# Designing a minibinder against Kitasatospora cytidine deaminase

The binder covers a surface of cytidine deaminase from Kitasatospora formed by one face of a helix and the loops beside it. Small nonpolar side chains and a tyrosine line the helix, prolines and glycines shape the loops, and charged residues lie around the edges.

Target sequence: MNGPTPAQGVVFDPNPAGTCPDETAARLVATAYETIRSRYVEGRRQIAAAGLAADGRVYVGVHLEAMVGCYSLCAERAALAQAAVYTDQPLVAMAAVRYPKPSEGGPARIVAPCGGCRELLSDHAPGLRVVVPREGRGLLVPLAELLPDKYVGTKWATTPANYHQ

Starting binder, 90 residues: DDDEKYDAYAKELKAAFGGPADSERERAIRFYEFAYYARLFFGPDASDKVIDRALDKAYNGKLSEEEKAELRELLRDPEELERKLREAGR

The binder's first and second helices lie against the target helix, from around Asp22 to Arg37. The second also reaches the target's Pro107 to Ile110 and the region of Arg137, while the fifth helix and final residue meet the target between Tyr99 and Arg109.

All structures and outcomes here are model predictions, not experimental results. Each mutant is made from, and compared with, the best design so far, called the template.

## 1. Phe17 to Tyr

Applied to the template, Phe17 to Tyr strongly disfavors predicted binding. Phe17, in the binder's first helix, rests against the target's Tyr33, whereas the mutant cannot be placed reliably on the target. Tyrosine keeps the ring but adds a hydroxyl, which may lack room or a hydrogen-bond partner here. Phe17 stays.

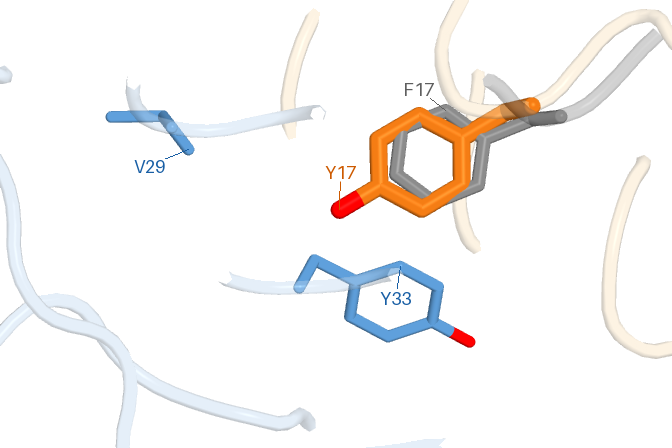
Phe17 to Tyr on the template's pose near the target's Val29 and Tyr33, with the old side chain gray, the new one orange and target residues blue. Only one of the repeated predictions is pictured each time, with dashes for its possible hydrogen bonds; some don't hold up in repeat predictions, and the text doesn't count them.

## 2. Phe41 to Leu and Arg90 to Thr

Phe41 to Leu with Arg90 to Thr leaves the binder a much weaker binder in the prediction. In the template's second helix, Phe41 covers the target's Ala25, Ala26, Val29 and Gly138. The terminal Arg90 touches the target's Tyr99 and Pro100 and forms a backbone hydrogen bond with Gly106. No dependable complex emerges for the mutant. Both replacements are smaller and could leave gaps, but their effects cannot be separated. Neither is kept.

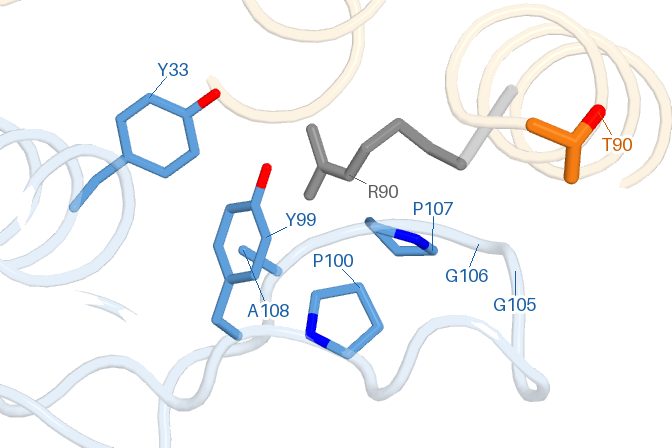
Arg90 to Thr on the template's pose, near the target's Tyr99, Pro100 and Gly105 to Ala108.

## 3. Tyr37 to Phe

Introduced into this binder, Tyr37 to Phe is an improvement for predicted binding. Tyr37, in the second helix, contacts the target's Val29, Ala108 and Ile110 and hydrogen-bonds to the Ala108 backbone. Phenylalanine gives up that bond but retains the nonpolar contacts. Burying a hydroxyl means stripping away its water, and the bond may not repay that cost. This mutant becomes the template.

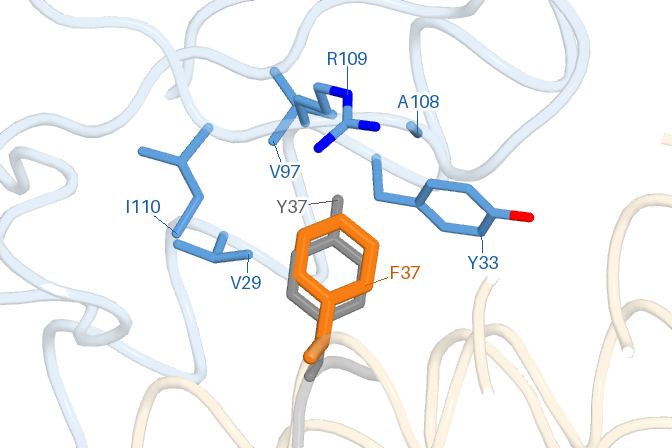
Tyr37 to Phe among target residues including Val29, Ala108 and Ile110.

## 4. Phe42 to Met

Applied to the template, Phe42 to Met disfavors modelled binding. Phe42, in the second helix, only grazes the target's Arg137, and methionine makes no lasting contact. The binder's Asp45 gains a salt bridge to Arg137, but its Leu40 loses a contact with the target's Gly136 and a backbone hydrogen bond to Arg137. The ring may therefore help by holding its neighbors in position. Phe42 is retained.

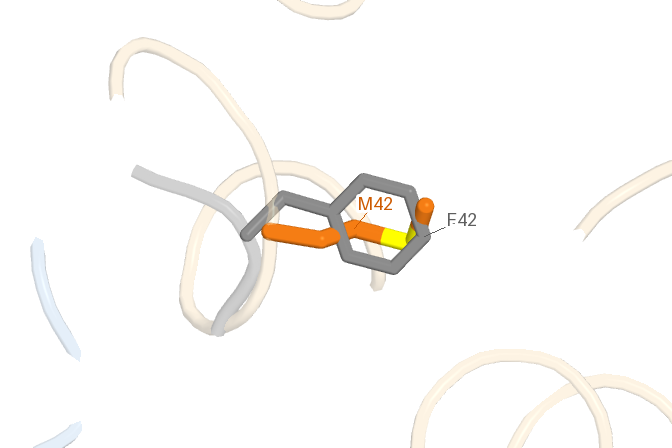
Phe42 to Met, with no target residue close enough to be drawn.

## 5. Glu33 to Ser

Glu33 to Ser leaves the design a far weaker predicted binder. In the template's second helix, Glu33 lies against the target's Tyr33 and hydrogen-bonds to both that residue and the Ala108 backbone. With serine, the binding arrangement becomes uncertain. This side chain is probably too short to link the target's helix and loop as glutamate does. The mutation is dropped.

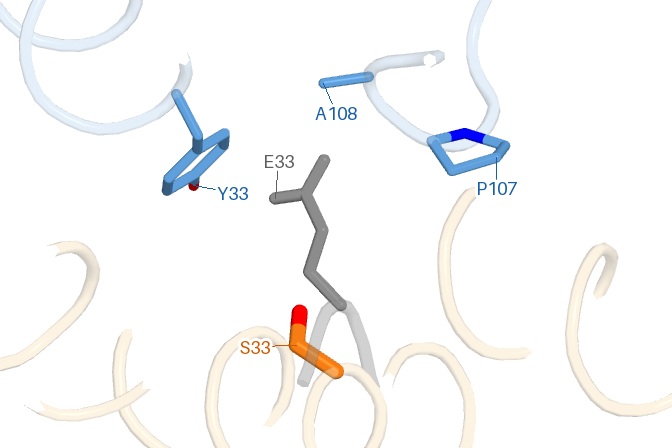
Glu33 to Ser on the template's pose, beside the target's Tyr33, Pro107 and Ala108.

## 6. Asp1 to Gly and Leu85 to Ala

Introduced together, Asp1 to Gly and Leu85 to Ala are a large setback for computed binding. The binder's Asp1 has no persistent target contact, while Leu85, in the fifth helix, sits against the target's Gly106 and Pro107. The mutant finds no convincing position on the target. Losing leucine's nonpolar cover over that loop is a plausible cause, although the glycine may contribute. The template is unchanged.

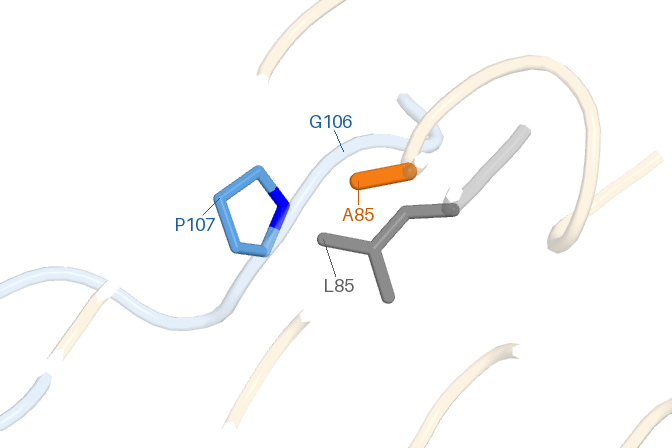
Leu85 to Ala beside the target's Gly106 and Pro107.

## 7. Phe17 to Ile

Applied to the template, Phe17 to Ile heavily disfavors predicted binding. Isoleucine replaces the ring that meets the target's Tyr33 with a shorter, branched group, and the modelled complex becomes unreliable. Since tyrosine also fares badly, neither hydrophobicity nor an aromatic ring alone seems sufficient. The site appears to suit phenylalanine's flat, wholly nonpolar shape, and Phe17 remains.

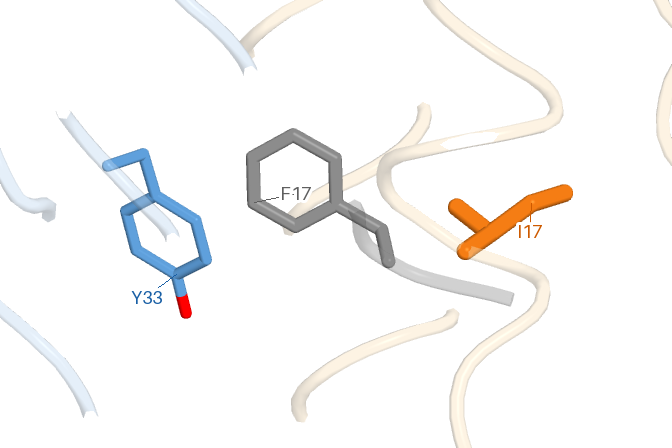
Phe17 to Ile on the template's pose, next to the target's Tyr33.

## 8. Glu33 to Asn and Phe37 to Ser

Glu33 to Asn with Phe37 to Ser leaves a binder expected to be much weaker. Asparagine has less reach than the glutamate linking the target's Tyr33 and Ala108, and serine removes the ring that contacts its Val29, Ala108 and Ile110. The mutant has no well-defined placement. Either change could be responsible, as together they shorten side chains on adjacent turns of the second helix. Both are discarded.

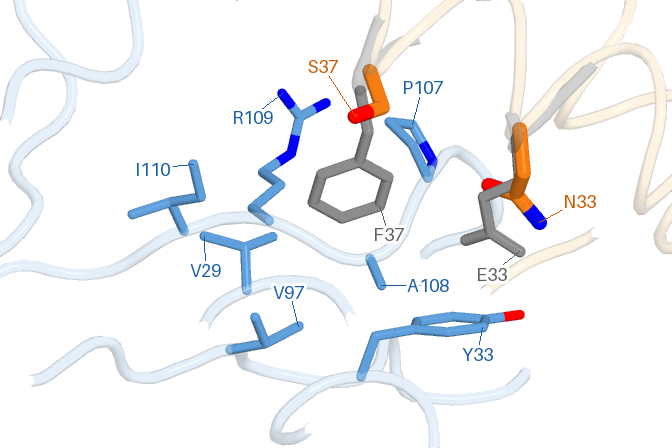
Glu33 to Asn and Phe37 to Ser on the template's pose, near the target's Val29, Tyr33, Ala108 and Ile110.

## 9. Asp2 to Thr and Arg90 to Tyr

Introduced into this binder, Asp2 to Thr with Arg90 to Tyr is a major setback for predicted binding. The binder's Asp2 makes no regular target contact. Its Arg90 now touches the target's Tyr99 and Pro100 and hydrogen-bonds to Tyr99 and the Gly106 backbone. The mutant yields no trustworthy complex. Arginine's flexible reach and hydrogen-bond donors may matter, but neither tyrosine nor the earlier threonine is tested alone. The template stands.

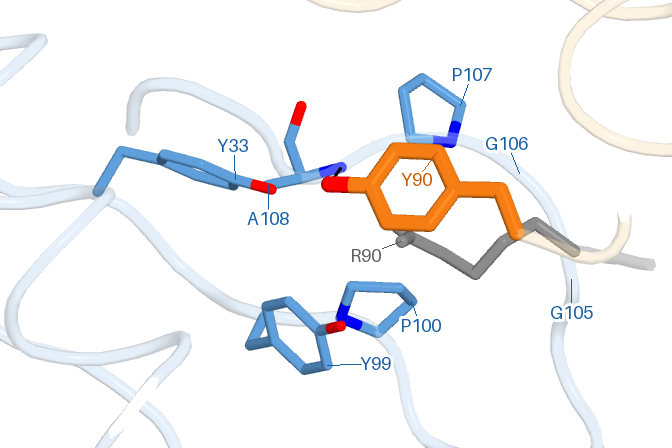
Arg90 to Tyr near the target's Tyr99, Pro100 and Gly105 to Ala108.

## 10. Arg30 to Leu and Leu81 to Ala

Applied to the template, Arg30 to Leu with Leu81 to Ala strongly favors predicted binding. Arg30, in the second helix, holds a positive charge close to the target's Arg37. Leucine instead nestles against the target's Tyr33 and Arg37, and the binder's Glu26 gains a salt bridge with Arg37. Exchanging repulsion for packing and attraction is a plausible explanation. Position 81, in the fifth helix, has no consistent target contact before or after, but an indirect contribution cannot be excluded. Both mutations enter the template.

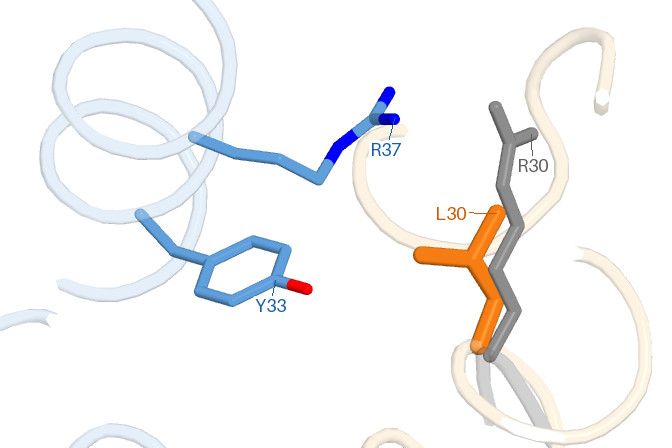
Arg30 to Leu beside the target's Tyr33 and Arg37.

## 11. Glu12 to Ala

Glu12 to Ala leaves the design a far weaker binder in the model. Glu12, in the first helix, stretches across the target's Glu23, Ala26 and Arg27, and with alanine the binder's position is unresolved. A methyl group probably cannot cover that surface, and it also removes a negative charge near Arg27. Glu12 is kept.

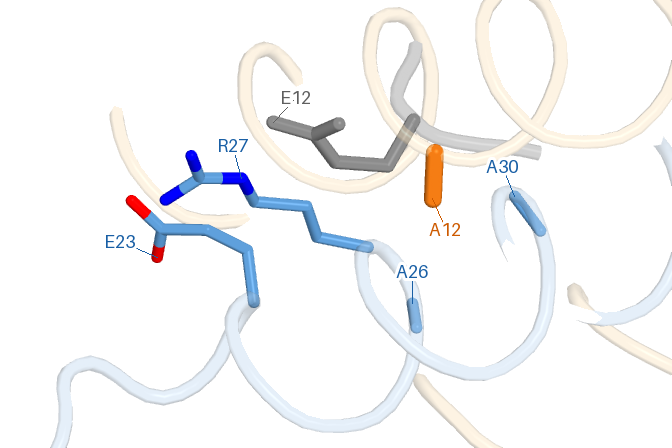
Glu12 to Ala on the template's pose, facing the target's Glu23, Ala26, Arg27 and Ala30.

## 12. Phe41 to Tyr

Introduced into this binder, Phe41 to Tyr is a severe setback for expected binding. The template's Phe41 covers the target's Ala25, Ala26, Val29 and Gly138, and its backbone hydrogen-bonds to Arg137. The mutant cannot be positioned with any certainty. This nonpolar patch may not accommodate a hydroxyl, and the earlier leucine double mutant is also consistent with a close fit to phenylalanine. The mutation is rejected.

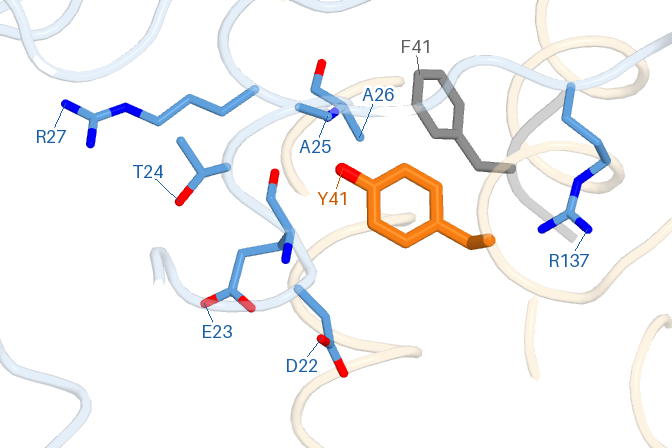
Phe41 to Tyr on the template's pose, near the target's Asp22 to Arg27 and Arg137.

## 13. Lys5 to Asp and Glu12 to Tyr

Applied to the template, Lys5 to Asp with Glu12 to Tyr greatly disfavors computed binding. In the first helix, Lys5 touches the target's Asp22, but aspartate loses that contact, perhaps through charge repulsion. Tyr12 still meets the target's Glu23 and Arg27 but misses Ala26, as does the binder's Leu13.

The interface also shifts elsewhere. The binder's Tyr9 and Phe41 gain contacts with the target's Pro21, and its Phe37 with the target's Tyr33, while Leu40 and Phe41 lose their backbone hydrogen bonds to the target's Arg137. The gains apparently do not offset the losses, and neither mutation is carried forward.

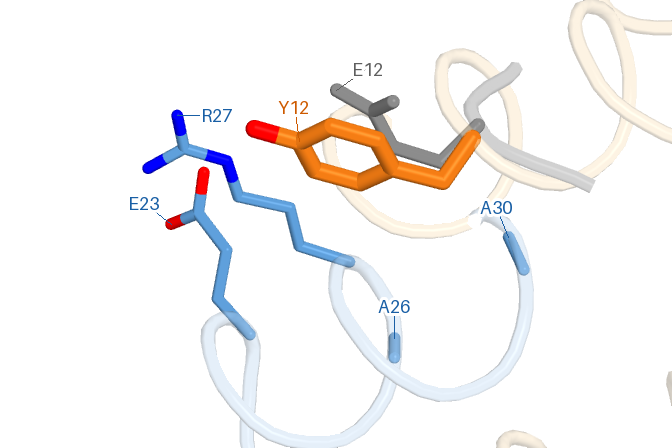
Glu12 to Tyr near the target's Glu23, Ala26, Arg27 and Ala30, with the template laid onto the mutant's pose.

## 14. Arg86 to Lys

Arg86 to Lys leaves a much weaker predicted binder. Arg86, in the fifth helix, lies along the target's Gly105 and Gly106, close to the like charge of Arg109. With lysine, no reliable complex is found. The charge is preserved, so shape may be responsible: arginine's flat guanidinium group can lie against exposed glycine backbone in a way that lysine's tip cannot. Arg86 stays.

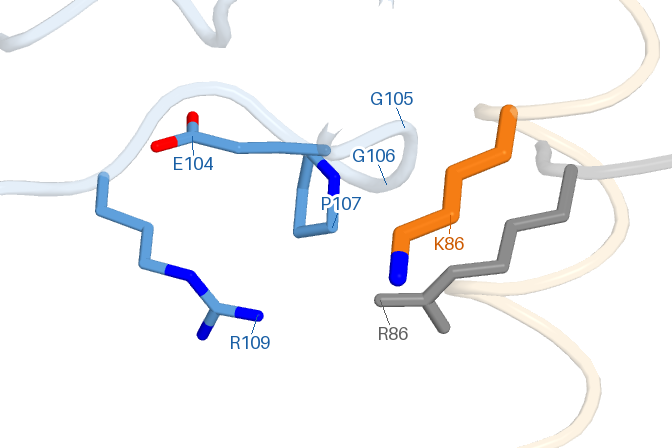
Arg86 to Lys on the template's pose, beside the target's Glu104 to Pro107 and Arg109.

## 15. Lys11 to Arg

Introduced into this binder, Lys11 to Arg is a large setback for modelled binding. Lys11, in the first helix, has no sustained contact with the target, yet the mutant's placement becomes uncertain. The contacts do not explain this result, and the template is retained.

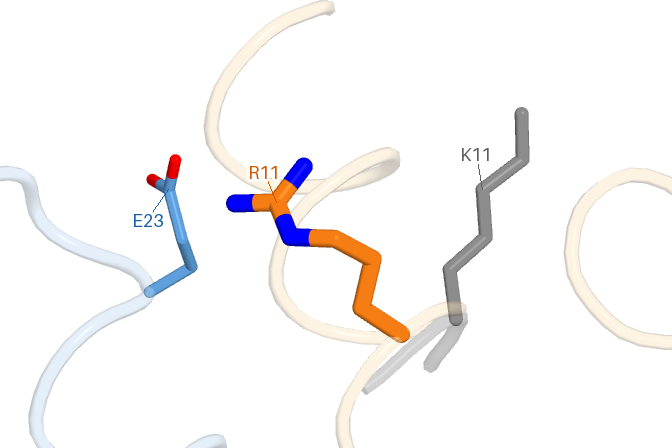
Lys11 to Arg on the template's pose, with the target's Glu23.

## What this target asks of a binder

The best design is mutant 10, carrying Tyr37 to Phe, Arg30 to Leu and Leu81 to Ala. It is predicted to bind far better than the starting design, with a confidently modelled interface.

Final sequence: DDDEKYDAYAKELKAAFGGPADSERERAILFYEFAYFARLFFGPDASDKVIDRALDKAYNGKLSEEEKAELRELLRDPEEAERKLREAGR

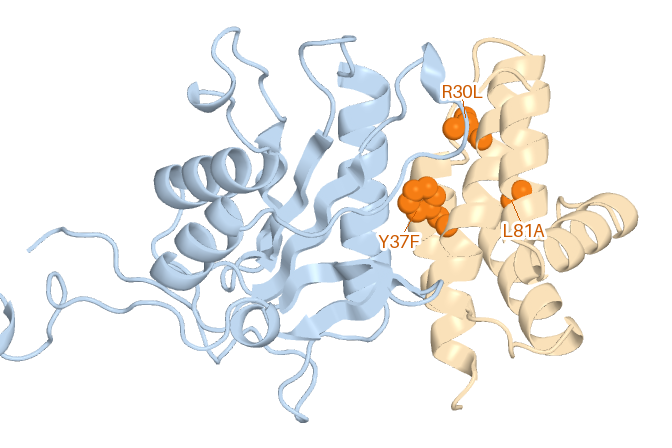
The final complex, with the target pale blue, the binder pale orange and side chains that differ from the start as orange spheres.

The predictions favor phenylalanine at binder positions 17, 37 and 41, covering the target's Tyr33, Val29 and neighboring alanines. Tyrosine fares worse at all three, even where it makes a hydrogen bond. Phe42 seems to support this face indirectly. Near the target's Arg37, the favored design offers nonpolar Leu30 and acidic Glu26 and avoids a facing positive charge.

Long polar side chains are favored at binder Glu12, across the target helix, at Glu33, linking that helix to a loop, and at Arg86, along the target's glycines. Lys5, Leu85 and Arg90 also look worth keeping, though the evidence comes only from double mutants. The predictions argue against shortening these side chains or disturbing the backbone hydrogen bonds from binder Leu40 and Phe41 to the target's Arg137.